# Reviewing a minibinder for a Sphingobacterium LuxR-type protein

This site asks a binder to satisfy two kinds of chemistry at once. One stretch of the target mixes basic residues (R63, K79, K82, K84) with Y76, Y83 and the acidic D87, while its C-terminal helix presents the hydrophobic I182, F185, L186 and I189. The target is an HTH LuxR-type domain-containing protein from Sphingobacterium, and the binder is a helical protein of 89 residues. All structures and binding effects here are computed predictions, not laboratory measurements.

Target sequence: MRAKKETDEELLQLVRDQDSRVAYEELYKRFYAVLLRLAYQKIADFAAAEDIVQDILLQVWKRRTRIVLKERLASYLAKAVKYKVLDIIAKNKNKDLYLSAVGDELTGIISNTDYAARESLFKEYIDEELSKLPPRMRETFLLSREEGLTHEEIASQLGISIHTVSTHITKAISILKKKLLINSFLVIIS

Starting binder: SLEEEMKEVEKDLKKNKKKLKKLLKIAEKDPDAVDVDEIDEISEDIRDNYLQLGDEEALTEHIIGFNPAKAALGLTDEDQKERKKRKKQ

Predicted starting complex, target first:
Amino acid sequence: MRAKKETDEELLQLVRDQDSRVAYEELYKRFYAVLLRLAYQKIADFAAAEDIVQDILLQVWKRRTRIVLKERLASYLAKAVKYKVLDIIAKNKNKDLYLSAVGDELTGIISNTDYAARESLFKEYIDEELSKLPPRMRETFLLSREEGLTHEEIASQLGISIHTVSTHITKAISILKKKLLINSFLVIIS
Amino acid sequence: SLEEEMKEVEKDLKKNKKKLKKLLKIAEKDPDAVDVDEIDEISEDIRDNYLQLGDEEALTEHIIGFNPAKAALGLTDEDQKERKKRKKQ
């Protein structure tokens, strides 16, 4: 048996260069069970693990003419499982739970040793977005954050209800958070 | 050669990032002006580009950043269903 087996990379070459379905089926047989076990260990959901493995192996076929590897195919596929699981977890969490988990990982990526050098750019971005808020909402937010006024003090000073103050602050935070998430990603892909 | 093939992957990555940035800027103005399936497909292509290059840090950064940005832009499946529901009313 060992004397006639092609390597994984030889099979991939046949798939890529010759559209060999026989070679693809052999790769599928070699990797299905091990990738399924790996995915299940990470997500603990058998149906989701099957979907992950089926998608990864389908993508090997669909992208066969574009796959270029500087590492072993097995290592590539194991990484594909890892990051497909991460993507699924990120899609399926509610917004609050996902943002908490991302905050921890972003802290590890963003809060490195040169965070102080990034602080001035972050402040400039925040100040710019504040200037775009509706005037009363911006005024309410700045009184709370920069002047340290309580919601009651702000309500008295502006002649509006405490509920309106709370609504404006909550909405301002929501707007700024969304803008920050979008802008941070636009910078990542620039 | 392998080196030439890796340079083509890098070229594709740059192209895909530029296309994604353009579509997300359009979506920021009007989420109904973009094809979300196209956005998702380009994001998958970028992830594959990073995976082929072995740039696991960039791949992680992309996954972590893309999903919250997509949600903030109102482009989730739930957001699309809600907009279709409102249009029928």

Each variant builds on the best design so far and is compared with it. Changes always name binder residues.

## K17R and A69S

K17, in the binder's first helix, rests against target I189, and A69, in the third, against target F185. With both changes, the predicted interface is far less stable. No reliable pose emerges, and the pair is dropped. Serine may be too polar beside F185, but neither change can be blamed individually.

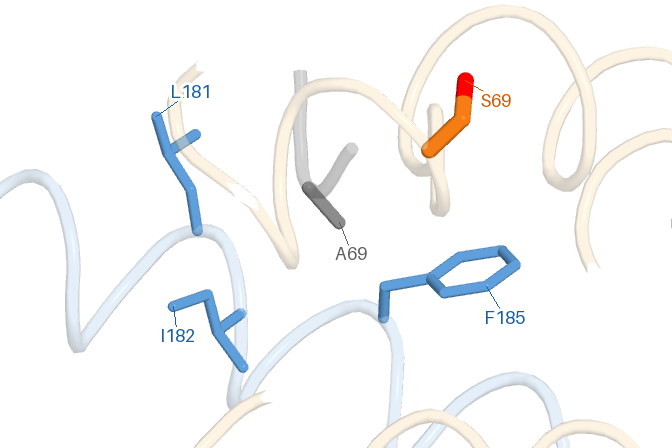
A69S overlaid on the earlier pose near target L181, I182 and F185, with the old side chain gray, the new one orange and target residues blue. Dashes in these pictures mark polar contacts in a single prediction; the text follows the consensus of the predictions, so the two can differ.

## E44D

E44, in the second helix, forms a salt bridge with target K84. Predicted binding after E44D is on par with the starting design, so glutamate stays. The shorter aspartate finds no lasting partner, suggesting that this bridge contributes little.

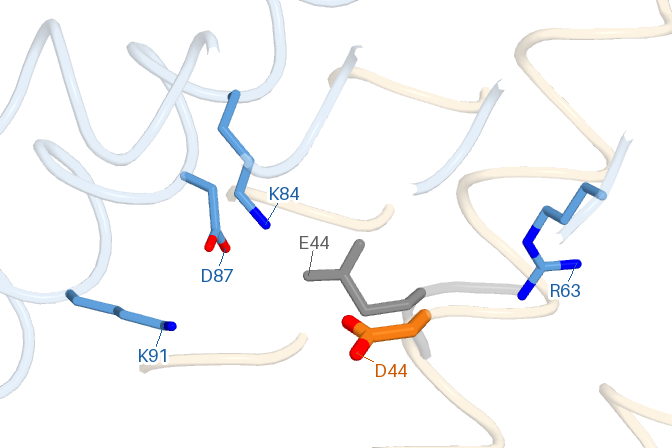
E44D with target R63, K84, D87 and K91.

## L53D

L53, in the second helix, hydrogen-bonds to target K70 through its backbone. Introducing L53D sharply decreases predicted affinity, and it is discarded. The binder can no longer be placed with confidence. A backbone bond does not explain this, though a charge may be costly where leucine sat.

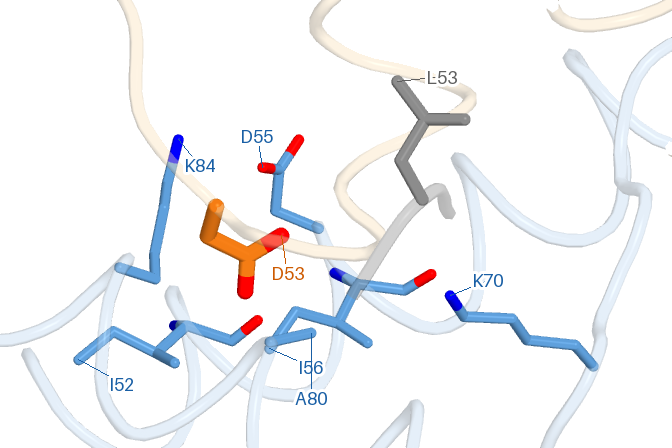
L53D overlaid on the earlier pose near target D55, K70, A80 and K84.

## Q52I

Neighboring Q52 hydrogen-bonds to the backbone of target V68. After Q52I, the modelled interface is about as stable as before, and glutamine remains. Isoleucine lies against V68, perhaps replacing the polar bond with nonpolar contact of similar value.

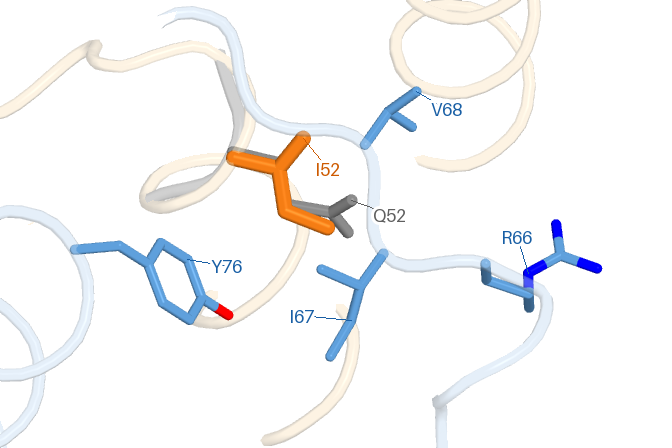
Q52I with target R66, I67, V68 and Y76.

## R47V

R47, in the second helix, forms a salt bridge with target D87 but sits near the like charge of target K84. Predicted binding after R47V is far worse, so arginine stays. There is no dependable pose to inspect. Valine may be too short to reach the target, and its branching suits helices poorly.

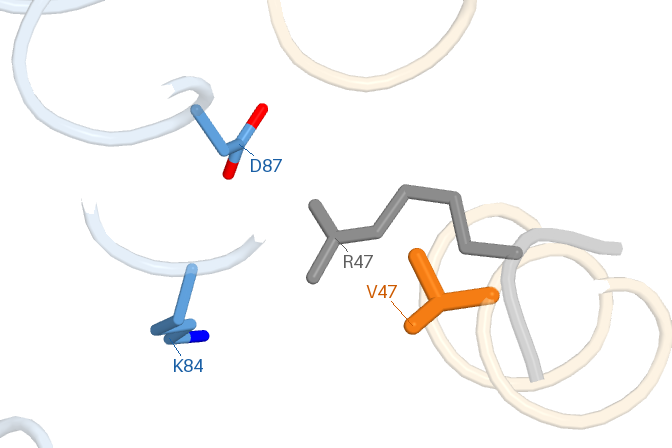
R47V overlaid on the earlier pose near target K84 and D87.

## E56I

E56, in the third helix, forms salt bridges with target K79 and K82, hydrogen-bonds to target Y83, and lies against K79 and Y83. Introducing E56I greatly lowers predicted affinity, and it is rejected. The complex has no convincing arrangement, probably because isoleucine can neither pair with the lysines nor accept the tyrosine's hydrogen bond.

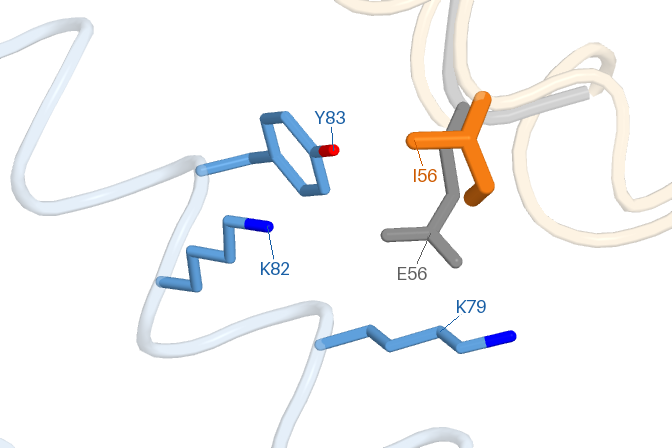
E56I overlaid on the earlier pose near target K79, K82 and Y83.

## K21R

K21, in the first helix, touches target I189 and hydrogen-bonds to target S190. The interface after K21R is predicted to be about equally stable, and lysine is kept. Arginine touches both residues and bonds to the I189 backbone, so either long, basic side chain seems to serve.

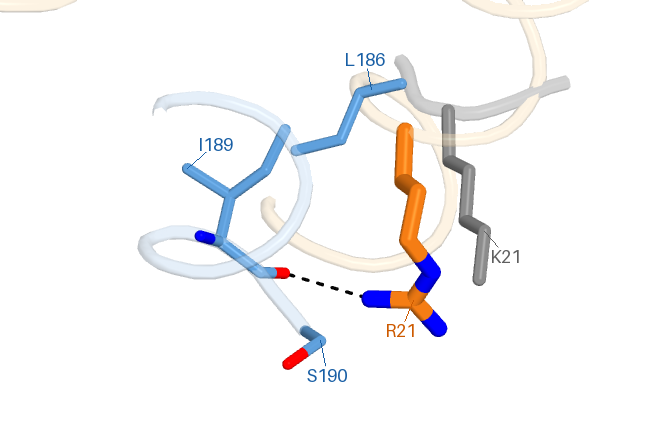
K21R with target L186, I189 and S190.

## R47Y

This variant again replaces R47, the partner of target D87. Predicted binding after R47Y matches the starting design, and arginine stays. Tyrosine leans on target Y83 and hydrogen-bonds to the backbones of target Y83 and K84, while binder E44, D48 and N67 lose polar contacts. Given the valine result, reach may matter more here than charge.

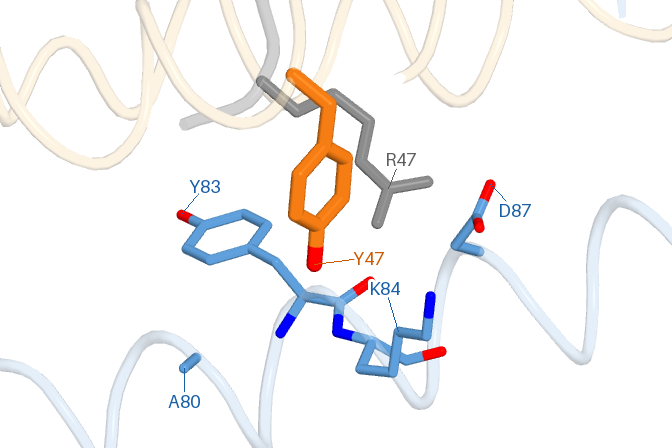
R47Y with target A80, Y83, K84 and D87.

## G65K

G65, in the third helix, only grazes target F185. Introducing G65K increases predicted affinity, and this variant becomes the best design so far. Lysine lies along target F185 and I188 and forms a salt bridge with target E105. Binder M6 and E28 also gain contact with target K70 and I182, respectively. The long side chain probably covers surface that glycine left bare, and may steady the helix.

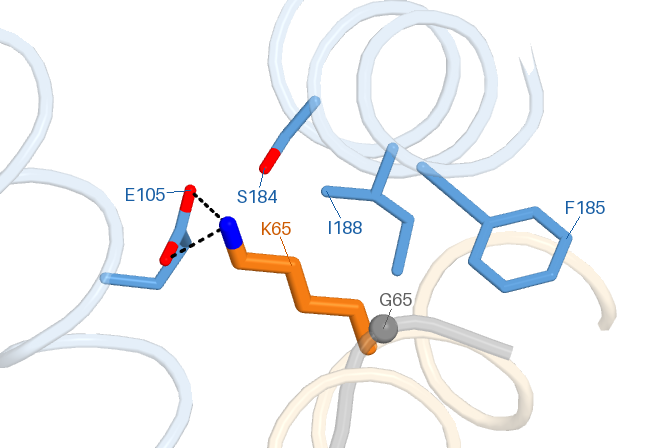
G65K with target E105, S184, F185 and I188.

## E28M

E28, in the first helix, now touches target I182. After E28M, the computed interface is about as stable as before, so glutamate remains. Methionine makes the same contact, and its greater hydrophobicity brings no evident benefit.

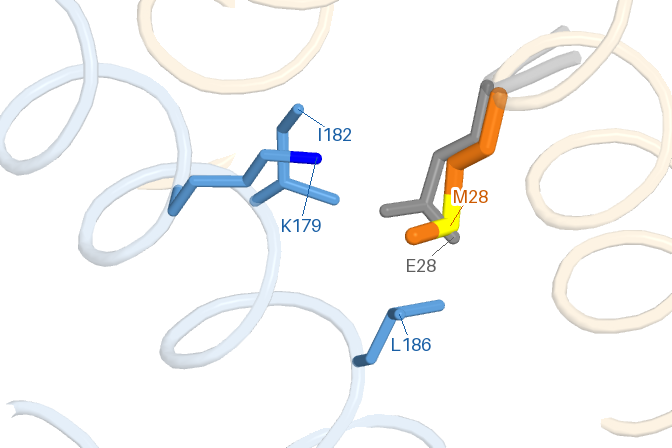
E28M with target K179, I182 and L186.

## K17E

K17 lies against target I189. Predicted binding after K17E is worse than that of the best design so far, and lysine stays. Glutamate hardly reaches I189, binder K21 loses its bond to target S190, and binder E28 leaves target I182. The shorter, oppositely charged side chain may loosen the first helix's hold.

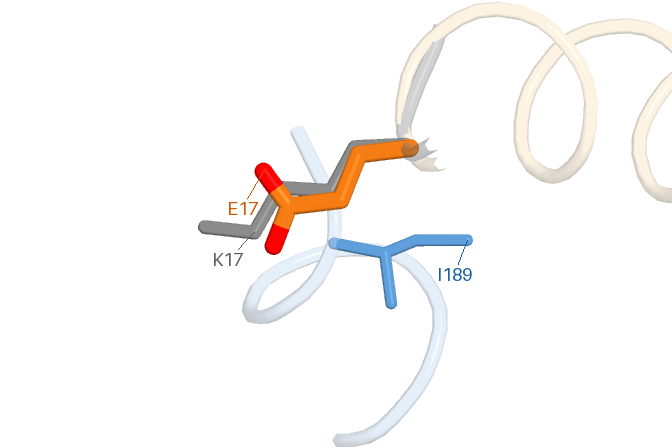
K17E near target I189, with the old binder overlaid on the new pose.

## L73F

L73, in the third helix, rests on target I182. Introducing L73F sharply reduces predicted affinity, and it is discarded. No trustworthy pose results. Both residues are hydrophobic, so the rigid ring is probably the wrong size or shape for this space.

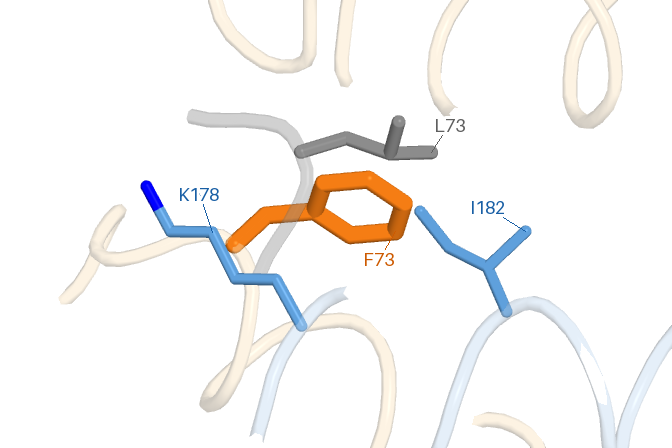
L73F with target K178 and I182.

## F66L

F66, also in the third helix, contacts target F185. The modelled interface after F66L is about as stable as before, and phenylalanine is retained. Leucine keeps the contact, suggesting that aromatic character is optional here.

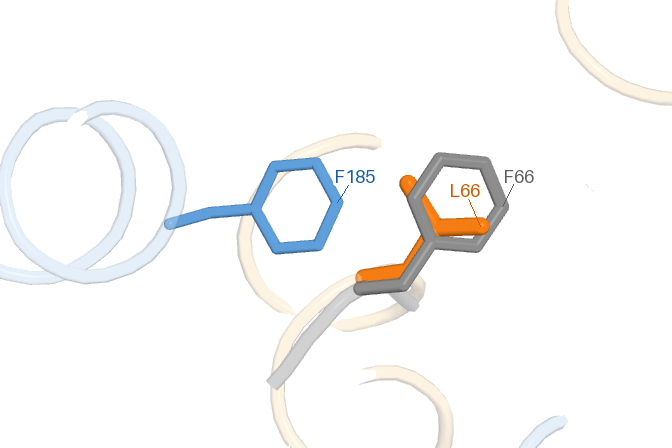
F66L with target F185.

## D48F

D48, in the second helix, lies against target R63, forms a salt bridge with it and hydrogen-bonds to target Y76. Predicted binding after D48F is better, and the change joins G65K. The ring nestles among target R63, R66, I67 and Y76. Binder D45 gains a salt bridge with R66 and binder Q52 bonds to the R66 backbone, although binder V9 leaves target V68. Broad packing appears to outweigh the lost polar bonds, since arginine and tyrosine also offer surfaces that suit a ring.

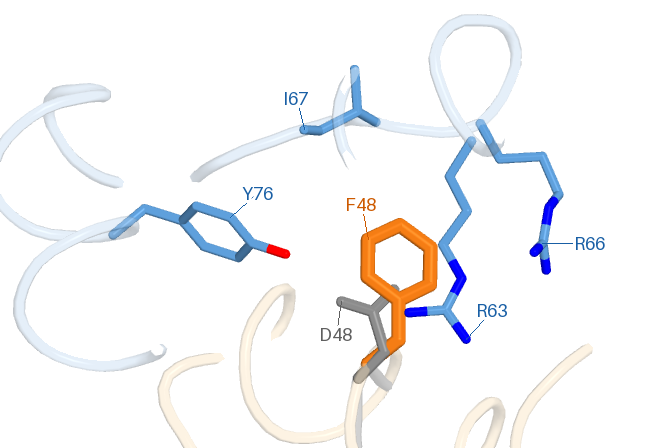
D48F with target R63, R66, I67 and Y76.

## L51Q

L51, in the second helix, sits against target Y76, K79 and A80. Introducing L51Q decreases predicted affinity, so leucine stays. Glutamine touches Y76 and A80 and bonds to the Y76 backbone, but both it and binder E56 lose their packing against K79. A polar amide probably suits this hollow less well.

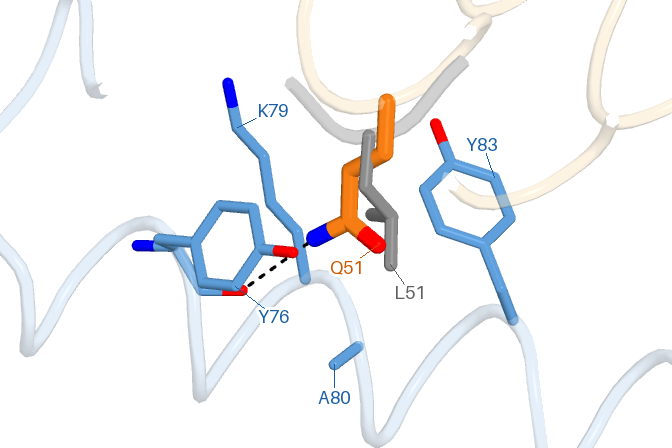
L51Q with target Y76, K79, A80 and Y83.

## L53F and N67H

L53 bonds through its backbone to target K70, while N67, in the third helix, hydrogen-bonds to target D87 and touches target K91. With both changes, the predicted interface is more stable, and both are carried forward. Histidine keeps those contacts and adds target A90, whereas phenylalanine only brushes K70. Position 53 stays hydrophobic, unlike in L53D, but the gain cannot be assigned to either change.

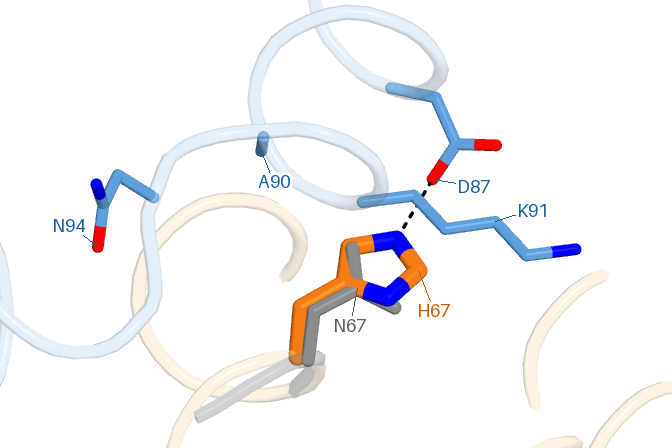
N67H with target D87, A90, K91 and N94.

## L51V

This variant replaces the leucine against target Y76, K79 and A80 with valine. Predicted binding after L51V is worse, and leucine remains. Valine reaches only Y76, binder F48 loses contact with that tyrosine, and binder Q52 loses its bond to target V68. Together with L51Q, this suggests that the position needs both length and hydrophobicity.

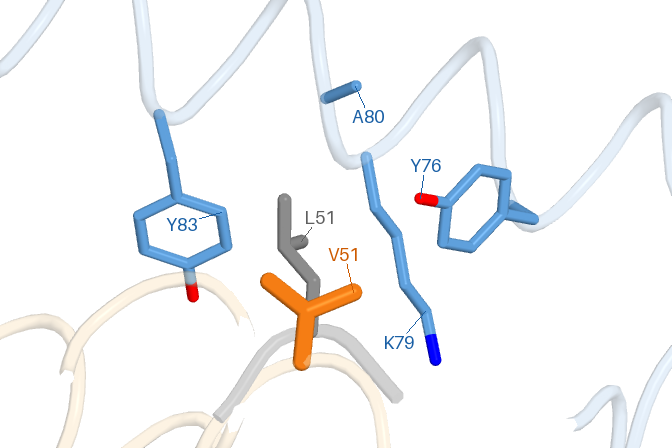
L51V with target Y76, K79, A80 and Y83.

## D77N

D77, in the fourth helix, has only marginal contact with target K91. Introducing D77N leaves predicted affinity essentially unchanged, and it is not adopted. Asparagine holds no lasting target contact, so this charge seems to matter little.

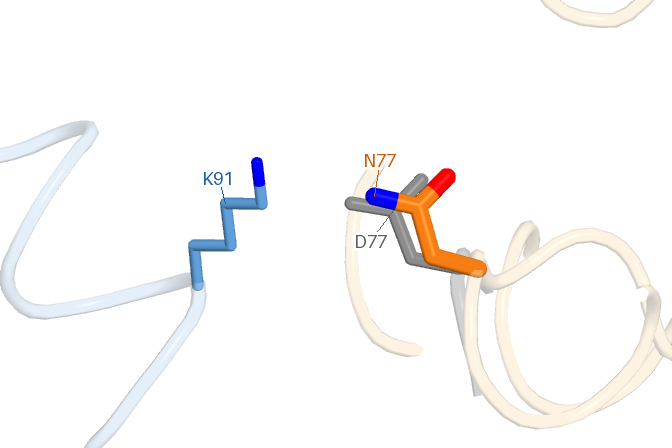
D77N with target K91.

## What this target wants

The best design overall carries D48F, L53F, G65K and N67H. It is predicted to bind far better than the start, with a confidently modelled interface.

Final binder: SLEEEMKEVEKDLKKNKKKLKKLLKIAEKDPDAVDVDEIDEISEDIRFNYLQFGDEEALTEHIIKFHPAKAALGLTDEDQKERKKRKKQ

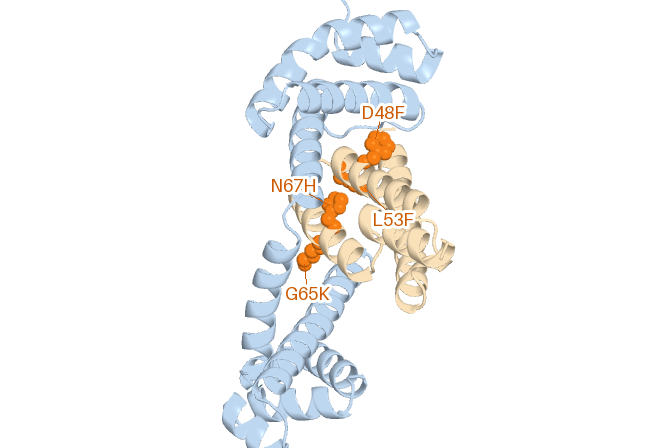
The final complex, with the target pale blue, the binder pale orange and side chains that differ from the start as orange spheres.

On the basic stretch, the predictions favor phenylalanine at binder position 48 against target R63 and Y76, leucine at 51, and glutamate at 56 for target K79, K82 and Y83. Binder position 47 appears to need a long side chain, either arginine or tyrosine. Phenylalanine at 53 and histidine at 67 are supported only as a pair.

Along the target's C-terminal helix, they favor lysine at binder positions 17 and 65, phenylalanine or leucine at 66, and leucine at 73. Binder positions 21, 28, 44, 52 and 77 tolerate the substitutions tried.

The predictions argue against acids at binder positions 17 and 53, valine at 47 or 51, glutamine at 51, isoleucine at 56, phenylalanine at 73, and K17R combined with A69S.